# Editing an antibody Fv against the toxin RelE

The target is the bacterial addiction module toxin RelE: MFVRHFVGGVLRVEILDACLKELRSFPKEVLRDFLDATAKLETGLILSMPLSRSLPSLGAGVHELRLKGKSGIFRVIYFMKKKEAFYMVHAFTKKSQKTPQKNIKLALKRIKRFK

The starting Fv, numbered sequentially along each chain: VH: QVQLVQSGAEVKKPGASVKVSCKASGYYFTIGLISWVRQAPGQGLEWMGVIHYEILTEYAQKLQGRVTMTTDTSTSTAYMELRSLRSDDTAVYYCARIFAFGLGVWGQGTTVTVSS VL: DIQMTQSPSSLSASVGDRVTITCRASEDVKTYLSWYQQKPGKAPKLLIYAASNLHTGVPSRFSGSGSGTDFTLTISSLQPEDFATYYCQQSYSSYTFGQGTKLEIK

Computed backbone of the complex, before any changes:
Amino acid sequence: MFVRHFVGGVLRVEILDACLKELRSFPKEVLRDFLDATAKLETGLILSMPLSRSLPSLGAGVHELRLKGKSGIFRVIYFMKKKEAFYMVHAFTKKSQKTPQKNIKLALKRIKRFK
Amino acid sequence: QVQLVQSGAEVKKPGASVKVSCKASGYYFTIGLISWVRQAPGQGLEWMGVIHYEILTEYAQKLQGRVTMTTDTSTSTAYMELRSLRSDDTAVYYCARIFAFGLGVWGQGTTVTVSS
Amino acid sequence: DIQMTQSPSSLSASVGDRVTITCRASEDVKTYLSWYQQKPGKAPKLLIYAASNLHTGVPSRFSGSGSGTDFTLTISSLQPEDFATYYCQQSYSSYTFGQGTKLEIK
């Protein structure tokens, strides 16, 4: 399989400090899957369902990583800034649909600093 | 463009500890993805452990309990401390930056000699 | 831990030869396999990552193939600077290395 190679640039993954704090609470097996996904992004591989989903209603370049562990379902919101980097901005456990707005608002607030 | 520069050679007695530093330059997030590898004289490469942004740190089973790996992002420096040294810990110790689960950039190595 | 076995342990070859080195994993490591070159007194250099991807600056005479448990490094036309020790490493779990293959001039 050919990995896409960007001439003249290297894609990087950056994780906001606040997102790192949230990730520390994730189970080890979920963290391994997260790190695998970020390694793929670093090589220029485009992620798709079921691992990653575009969230265009939150803005251009906004996506979510869809991770599973034994203890539940986990999400990481990330922002792709063209030709620069992937920013991991908010990690959370998806327990139910009861508080999706609070996670959306927090992710959007954190993304603002990169626009 | 990334360089990893390690601390200098160490001579230690059995039972002591050694702490090897690994300073990154070239770009700002390299120190968050570091693996440590050692090589005894005339032997192959032995993986010691890995740090992923300090959210997932793993050590080789044989070293569990004797090794600690940390990072200091303010100085772009990773550290590996090996305690309760034995003569068979004599080796060259390398730090390496992880790229797509391969070790893409390596430090120059630090020789640690453990002898009475 | 996943064990990695390289074959051969050493080999002699001439400049211009095609050389093949194999690596077998004790468990399925998918494509999480990398190859390194090491010369005496020097740190290893990454050649191949994710089984078949050439690392930046590595000559195109190097290639990697395989998935699962069986992997191959090939040098299509051996050059004088290619005499070294070669290692495979799985990065699926515990990041273990093969024992190495020493490639010597015949």

All structures and outcomes here were predicted by modelling, and none was checked by experiment.

## Round 1

The first edits were heavy Leu56→Tyr and Phe99→Tyr, with light Thr31→Ser and Tyr32→Phe. Heavy Leu56 lay against target Lys28, Arg32 and Leu35, and heavy Phe99 grazed target Glu42 and Thr43. Light Tyr32 hydrogen-bonded to target Asp36, while light Thr31 had no lasting contact.

The modelled interaction became much weaker. The Fv could not be placed reliably, so no contacts explain the loss.

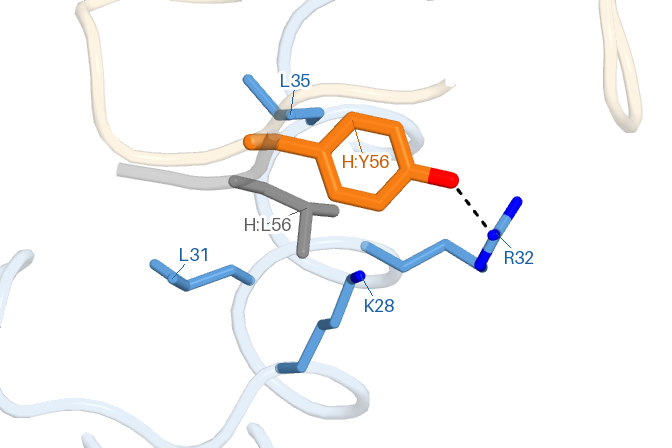
Heavy Leu56→Tyr with target Lys28, Leu31, Arg32 and Leu35 (old side chain gray, new orange, target blue). These views use one predicted model apiece and draw its polar contacts as dashes; some don't hold up in repeat predictions, and the text doesn't count them.

## Round 2

Heavy Phe29→Leu, Tyr53→Phe and Arg97→Glu accompanied light Thr56→Asp, which lay outside the interface. Heavy Phe29 touched target Arg12, heavy Tyr53 covered target Ile15, Leu20 and Leu35, and heavy Arg97 formed a salt bridge with target Glu42.

Together they weakened the modelled interaction. The Fv shifted: heavy Leu29 met target Phe2, heavy Phe53 kept only Ile15, and heavy Glu97 paired with target Arg4. Reversing a charge beside Glu42 may have contributed.

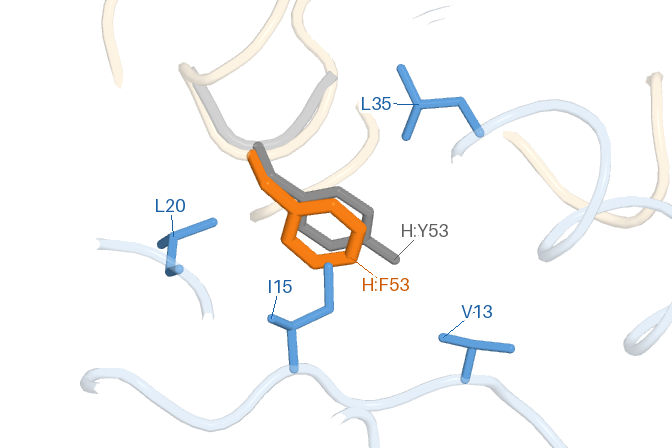
Heavy Tyr53→Phe with target Val13, Ile15, Leu20 and Leu35.

## Round 3

Heavy Phe99→Tyr added a hydroxyl to the CDR-H3 ring that brushed target Glu42 and Thr43.

The modelled interaction held steady, and the edit was dropped. The tyrosine settled against Thr43, but the Fv moved and heavy Phe29 left target Arg12, perhaps cancelling any gain.

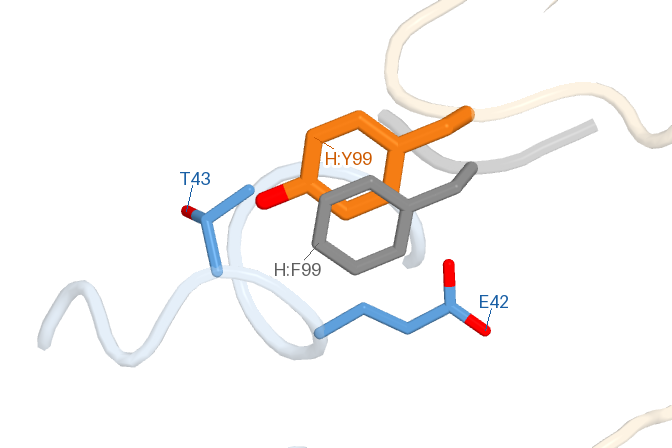
Heavy Phe99→Tyr with target Glu42 and Thr43.

## Round 4

Heavy Tyr53→Val shortened the CDR-H2 residue covering target Ile15, Leu20 and Leu35. Light Ser52→Met, Asn53→Thr and Thr56→Ser changed CDR-L2 residues with no regular contacts.

A much weaker modelled interaction followed, with no dependable binding geometry. Valine was probably too short to span the hydrophobic patch, though it was not tested alone.

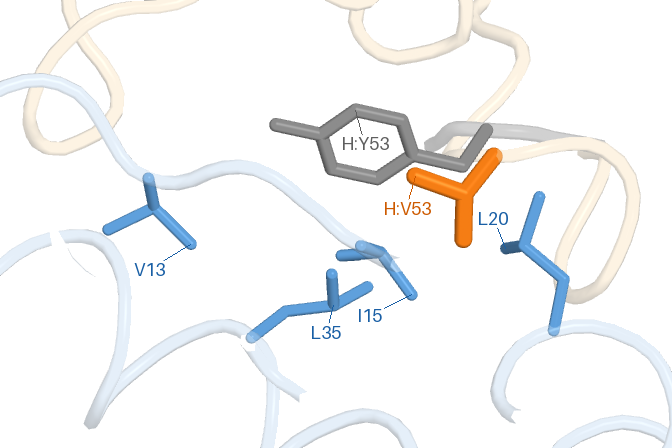
Heavy Tyr53→Val with target Val13, Ile15, Leu20 and Leu35.

## Round 5

Light Tyr32→Lys replaced the CDR-L1 residue that lay against target Asp36 and hydrogen-bonded to it.

Modelled strength hardly changed, so tyrosine stayed. Lysine made a salt bridge with Asp36, but the Fv shifted, separating heavy Phe29 from target Arg12 and heavy Leu56 from target Arg32. The charge pair apparently only offset what was lost.

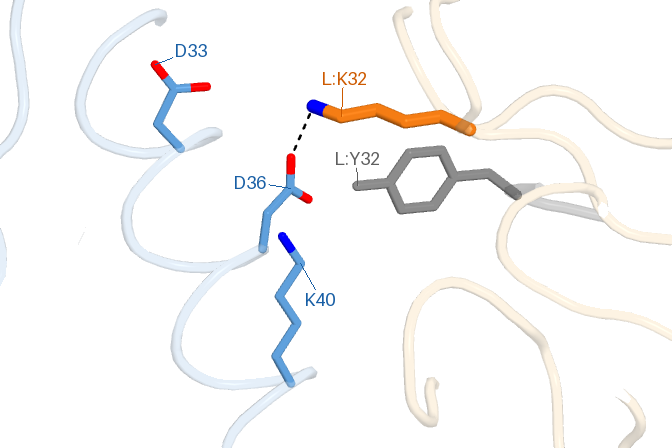
Light Tyr32→Lys with target Asp33, Asp36 and Lys40.

## Round 6

Light Ser93→Gly removed a CDR-L3 side chain at the fringe of target Arg32.

The modelled interaction was essentially unchanged, and serine was retained. Despite some movement, glycine kept the faint contact, suggesting that the side chain contributed little.

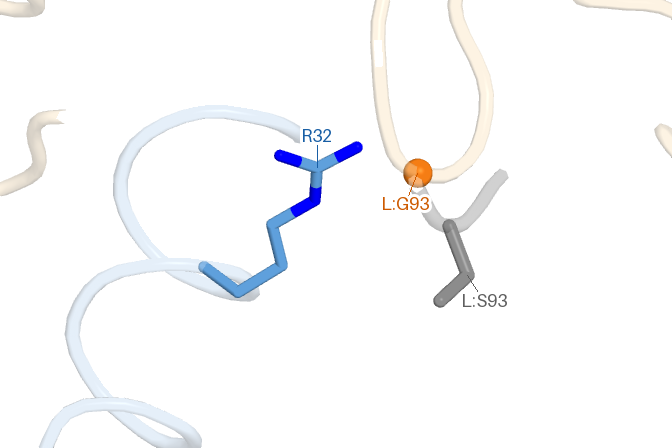
Light Ser93→Gly with target Arg32.

## Round 7

Heavy Leu56→Tyr, over target Lys28, Arg32 and Leu35, came with light Tyr32→His, Tyr49→Phe and Ser93→Ile. Light Tyr32 bonded to target Asp36; light Tyr49 and Ser93 skimmed target Thr43 and Arg32, respectively.

The set gave a weaker modelled interaction. Heavy Tyr56 hydrogen-bonded to Arg32 and touched Leu35 but missed Lys28, light His32 scarcely reached Asp36, and heavy Phe29 lost target Arg12. These losses may have outweighed the new bond.

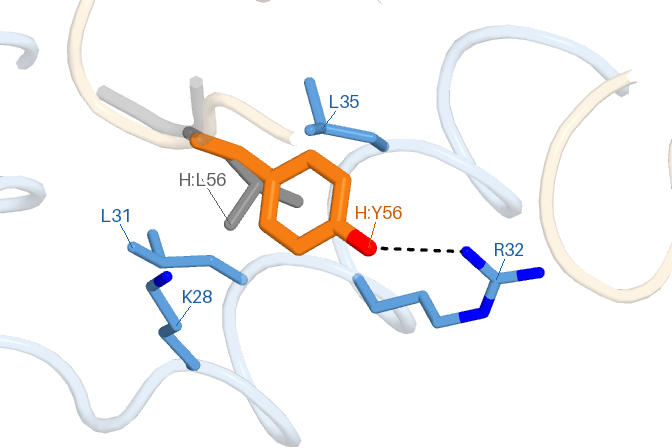
Heavy Leu56→Tyr with target Lys28, Leu31, Arg32 and Leu35.

## Round 8

The edits were heavy Tyr53→Trp, Ile55→Val, Leu56→Ser and Ala100→Pro. The first three positions together covered target Ile15, Leu20, Leu23, Lys28, Leu31, Arg32, Phe34 and Leu35. Heavy Ala100 lightly met target Ala39, Glu42 and Thr43.

Modelled strength fell sharply, and no trustworthy complex emerged. Enlarging one CDR-H2 side chain while shrinking two plausibly spoiled the hydrophobic fit, and proline may have constrained CDR-H3.

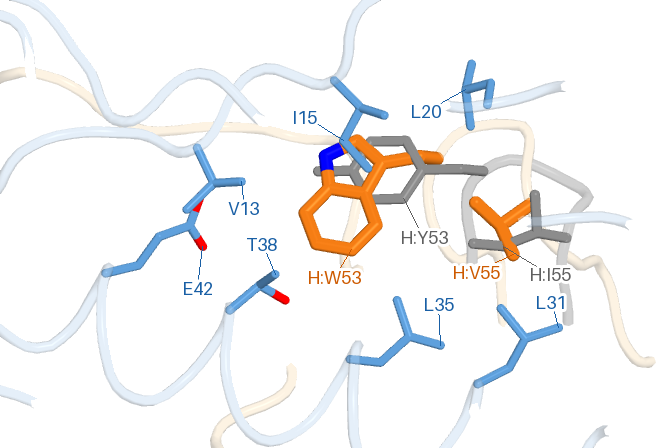
Heavy Tyr53→Trp and Ile55→Val with target Ile15, Leu20, Leu31 and Leu35 among others.

## Round 9

Heavy Tyr28→Thr, His52→Phe and Leu56→Tyr were combined with light Tyr92→Ser. Heavy Tyr28 had no stable contact, heavy His52 touched target Leu35, and heavy Leu56 lay on target Lys28, Arg32 and Leu35. Light Tyr92 made a backbone hydrogen bond with Arg32.

The modelled interaction grew stronger, and all four edits entered the working design.

Heavy Phe52 reached target Ile15, Leu20 and Leu35, heavy Tyr56 added target Leu31, and light Ser92 preserved the backbone bond. As the Fv shifted, heavy Thr57 gained a backbone hydrogen bond with Lys28, and heavy Ala100 closed against target Glu42 and Thr43. Heavy Tyr53 lost Ile15, heavy Arg97 lost its salt bridge, and light Tyr32 no longer rested on target Asp36.

Broader hydrophobic coverage is a plausible cause, but no single edit can take credit. Heavy Tyr56 had also appeared in two weaker combinations.

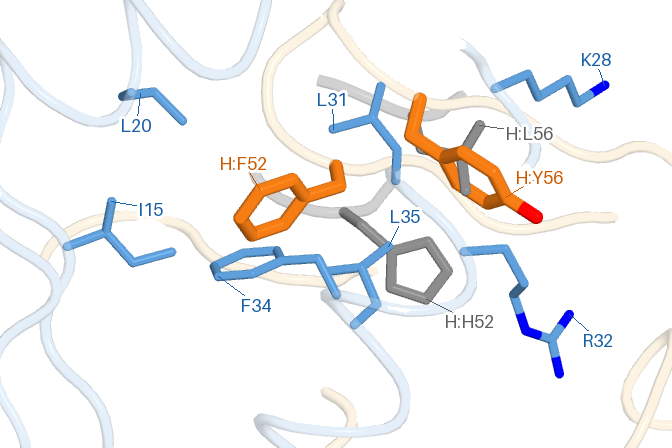
Heavy Leu56→Tyr and His52→Phe with target Ile15, Leu20, Lys28, Leu31, Arg32, Phe34 and Leu35.

## Round 10

Heavy Phe99→Tyr was tried in the new working design, where phenylalanine rested on target Val7.

It made no appreciable difference to the modelled interaction and was not kept. Tyrosine only grazed target Val10 and Glu42; again the hydroxyl seemed to offer nothing.

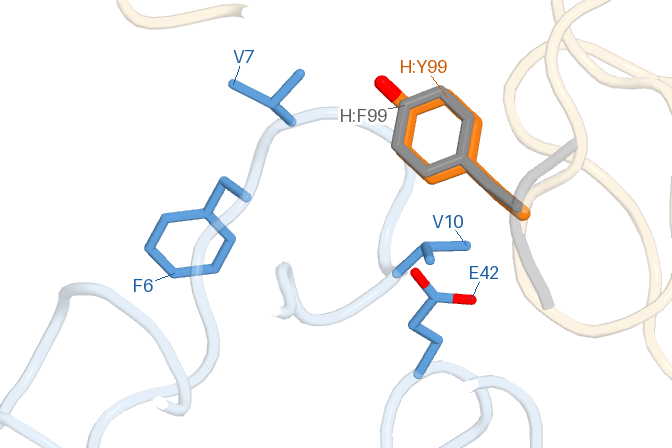
Heavy Phe99→Tyr with target Phe6, Val7, Val10 and Glu42.

## Round 11

Heavy Phe99→Leu and Phe101→Leu joined light Tyr49→Leu and Ser94→Tyr. Heavy Phe99 touched target Val7, and heavy Phe101 spanned target Ala39, Lys40 and Thr43. Light Tyr49 had no persistent contact, and light Ser94 brushed target Arg32.

The modelled interaction weakened. Heavy Leu99 just reached target Glu42, and heavy Leu101 kept only Ala39. The shifted Fv regained the heavy Arg97 salt bridge but lost the heavy Thr57 bond. The leucines probably covered too little surface.

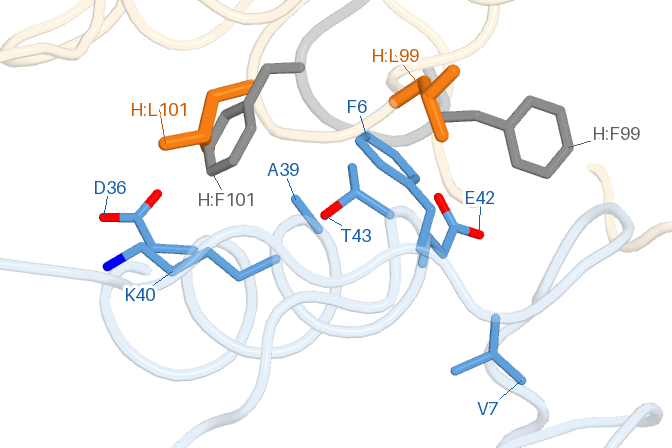
Heavy Phe101→Leu and Phe99→Leu with target Val7, Ala39, Lys40, Glu42 and Thr43 among others.

## Round 12

Heavy Phe101→Met alone replaced the ring lying across target Ala39, Lys40 and Thr43.

The result was a weaker modelled interaction. The Fv moved, and methionine made only glancing contact with Ala39. This stretch of helix seems to prefer a broad, rigid ring to a flexible hydrophobic chain.

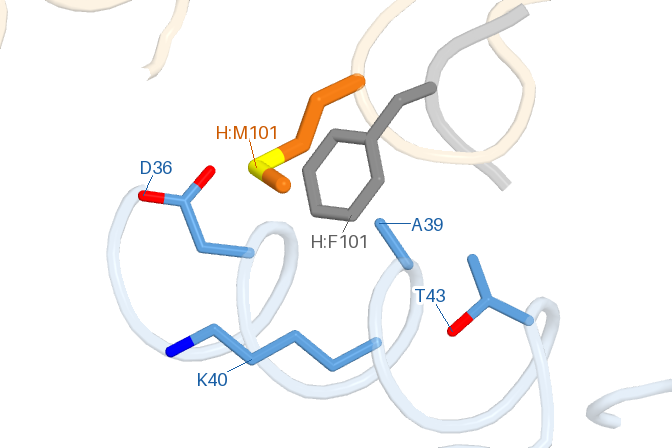
Heavy Phe101→Met with target Asp36, Ala39, Lys40 and Thr43.

## Round 13

Light Tyr32→Phe removed the hydroxyl from a ring that now leaned on target Lys40.

The modelled interaction stayed level, and tyrosine remained. Contact with Lys40 faded at no evident cost, suggesting that it was peripheral.

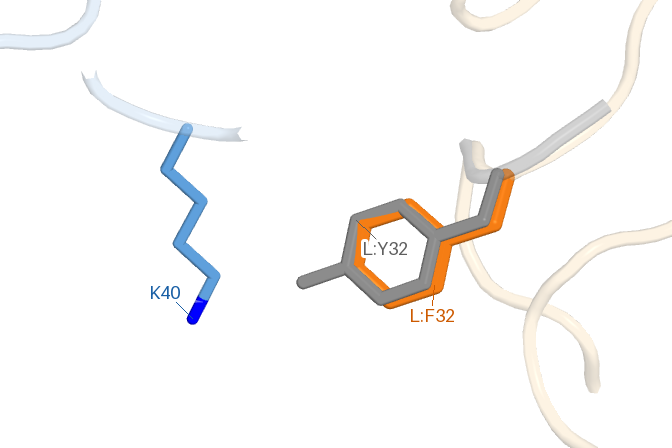
Light Tyr32→Phe with target Lys40.

## Round 14

Light Tyr95→Val shortened a CDR-L3 residue lying against target Arg32.

This left the modelled interaction weaker. Valine lost touch with the target, and the Fv shifted. Aromatic rings associate well with arginine, and valine probably lacked both that surface and the reach.

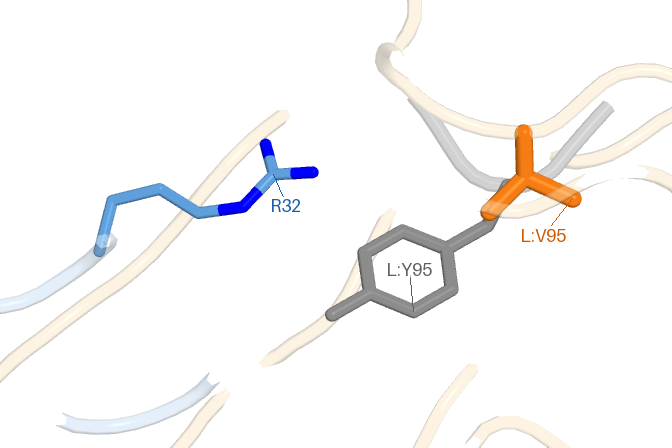
Light Tyr95→Val with target Arg32.

## Round 15

Heavy Leu33→Lys introduced a charge in CDR-H1, where leucine had only skimmed target Leu35.

The edit strengthened the modelled interaction and joined the working design. Lysine hydrogen-bonded to target Thr38 and formed a salt bridge with target Glu42. Heavy Tyr53 picked up target Ile15 and Leu35, heavy Phe52 released Ile15, and heavy Phe99 met Glu42.

The long, positive side chain probably succeeded by reaching polar groups that leucine could not satisfy, including the carboxylate that heavy Arg97 had left in round 9.

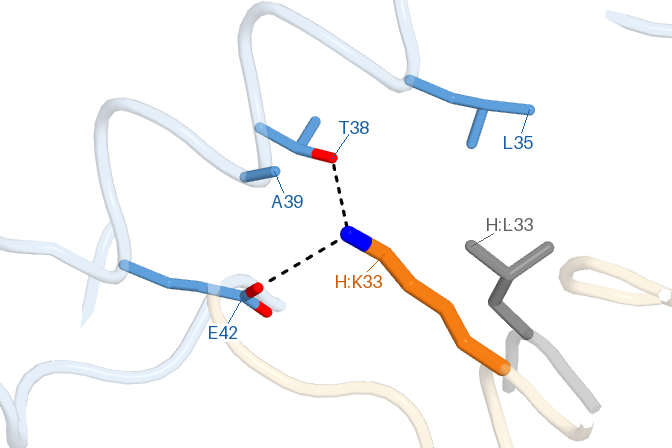
Heavy Leu33→Lys with target Leu35, Thr38, Ala39 and Glu42.

## Round 16

Heavy Phe52→Val shrank a side chain resting on target Leu35.

The modelled interaction lost strength. Valine still touched Leu35, but heavy Ala100 parted from target Thr43. The contacts explain this only partly; the ring may have supported neighboring loops.

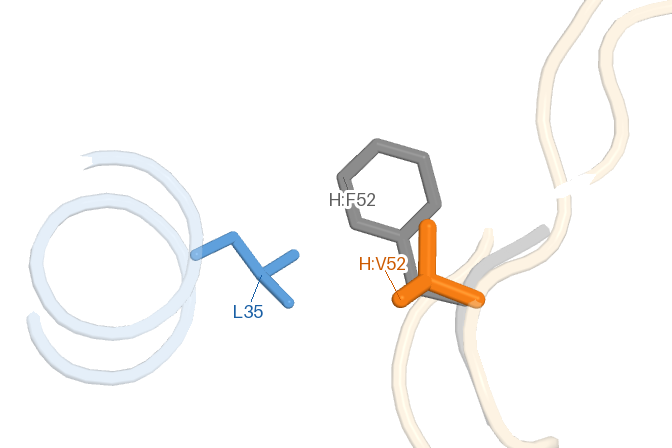
Heavy Phe52→Val with target Leu35.

## Round 17

Heavy Tyr53→Glu and Phe101→Asp came with light Tyr49→His and Ser91→Leu. Heavy Tyr53 covered target Ile15, Leu20 and Leu35, and heavy Phe101 covered target Ala39, Lys40 and Thr43. Light Tyr49 grazed Thr43, and light Ser91 made a backbone hydrogen bond with target Arg32.

The modelled interaction was far weaker. Heavy Glu53 retained only Leu20, heavy Asp101 hardly met Ala39, and both light positions lost contact. The Fv shifted, and heavy Lys33 lost both polar bonds. Carboxylates were probably costly on surfaces that had suited aromatic rings.

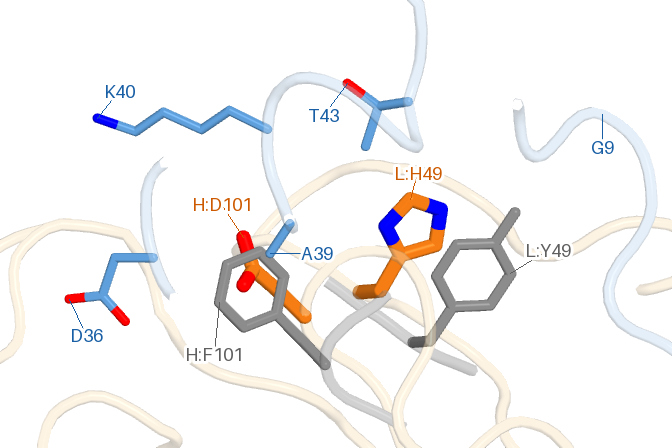
Heavy Phe101→Asp and light Tyr49→His with target Gly9, Asp36, Ala39, Lys40 and Thr43.

## Round 18

Heavy Tyr53→Lys, Phe99→Val and Phe101→Leu accompanied light Ser93→Phe. Heavy Tyr53 and Phe101 held the same patches as before, heavy Phe99 touched target Val10 and Glu42, and light Ser93 brushed target Arg32.

The modelled interaction weakened greatly. Heavy Lys53, Val99 and Leu101 kept only target Leu20, Val10 and Ala39, respectively, while light Phe93 added nothing. Losing three rings likely removed too much packing.

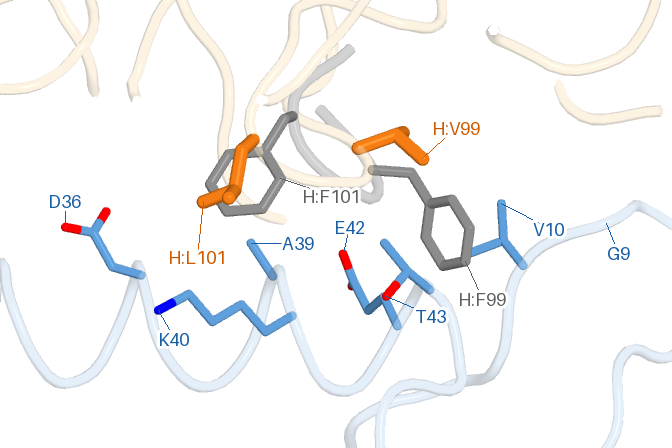
Heavy Phe101→Leu and Phe99→Val with target Val10, Ala39, Lys40, Glu42 and Thr43 among others.

## What RelE asks of a binder

The best design came from round 15: VH: QVQLVQSGAEVKKPGASVKVSCKASGYTFTIGKISWVRQAPGQGLEWMGVIFYEIYTEYAQKLQGRVTMTTDTSTSTAYMELRSLRSDDTAVYYCARIFAFGLGVWGQGTTVTVSS VL: DIQMTQSPSSLSASVGDRVTITCRASEDVKTYLSWYQQKPGKAPKLLIYAASNLHTGVPSRFSGSGSGTDFTLTISSLQPEDFATYYCQQSSSSYTFGQGTKLEIK

It carried heavy Tyr28→Thr, Leu33→Lys, His52→Phe and Leu56→Tyr, plus light Tyr92→Ser. Its modelled interaction was much stronger than the starting Fv's, although confidence in the interface was moderate.

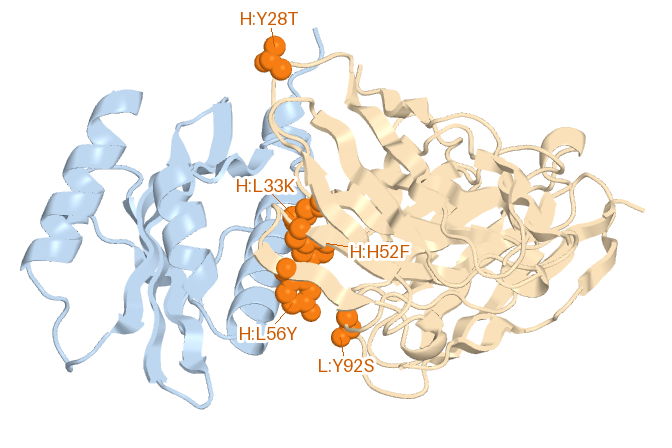
The final complex, with the target pale blue, the Fv pale orange and the changed side chains as orange spheres.

The predictions favored large hydrophobic side chains in CDR-H2. Heavy Phe52, Tyr53, Ile55 and Tyr56 together covered target Ile15, Leu20, Leu23, Leu31 and Leu35, with Tyr56 extending to target Lys28 and Arg32. They also favored an aromatic ring at heavy 101, across target Ala39, Lys40 and Thr43, and accepted phenylalanine or tyrosine at heavy 99.

Two polar sites completed the modelled interface. Target Thr38 and Glu42 suited a long, positive side chain at heavy 33. Target Arg32 was held by a salt bridge from heavy Glu58, a hydrogen bond from light Tyr95, and backbone hydrogen bonds with light Ser91 and Ser92. Single edits at light 32 and 93 mattered little.

The predictions argued against giving up the rings at heavy 52, heavy 101 and light 95, each of which proved costly to replace alone. Charged or small residues at heavy 53 also looked unfavorable, though that evidence came only from combined edits.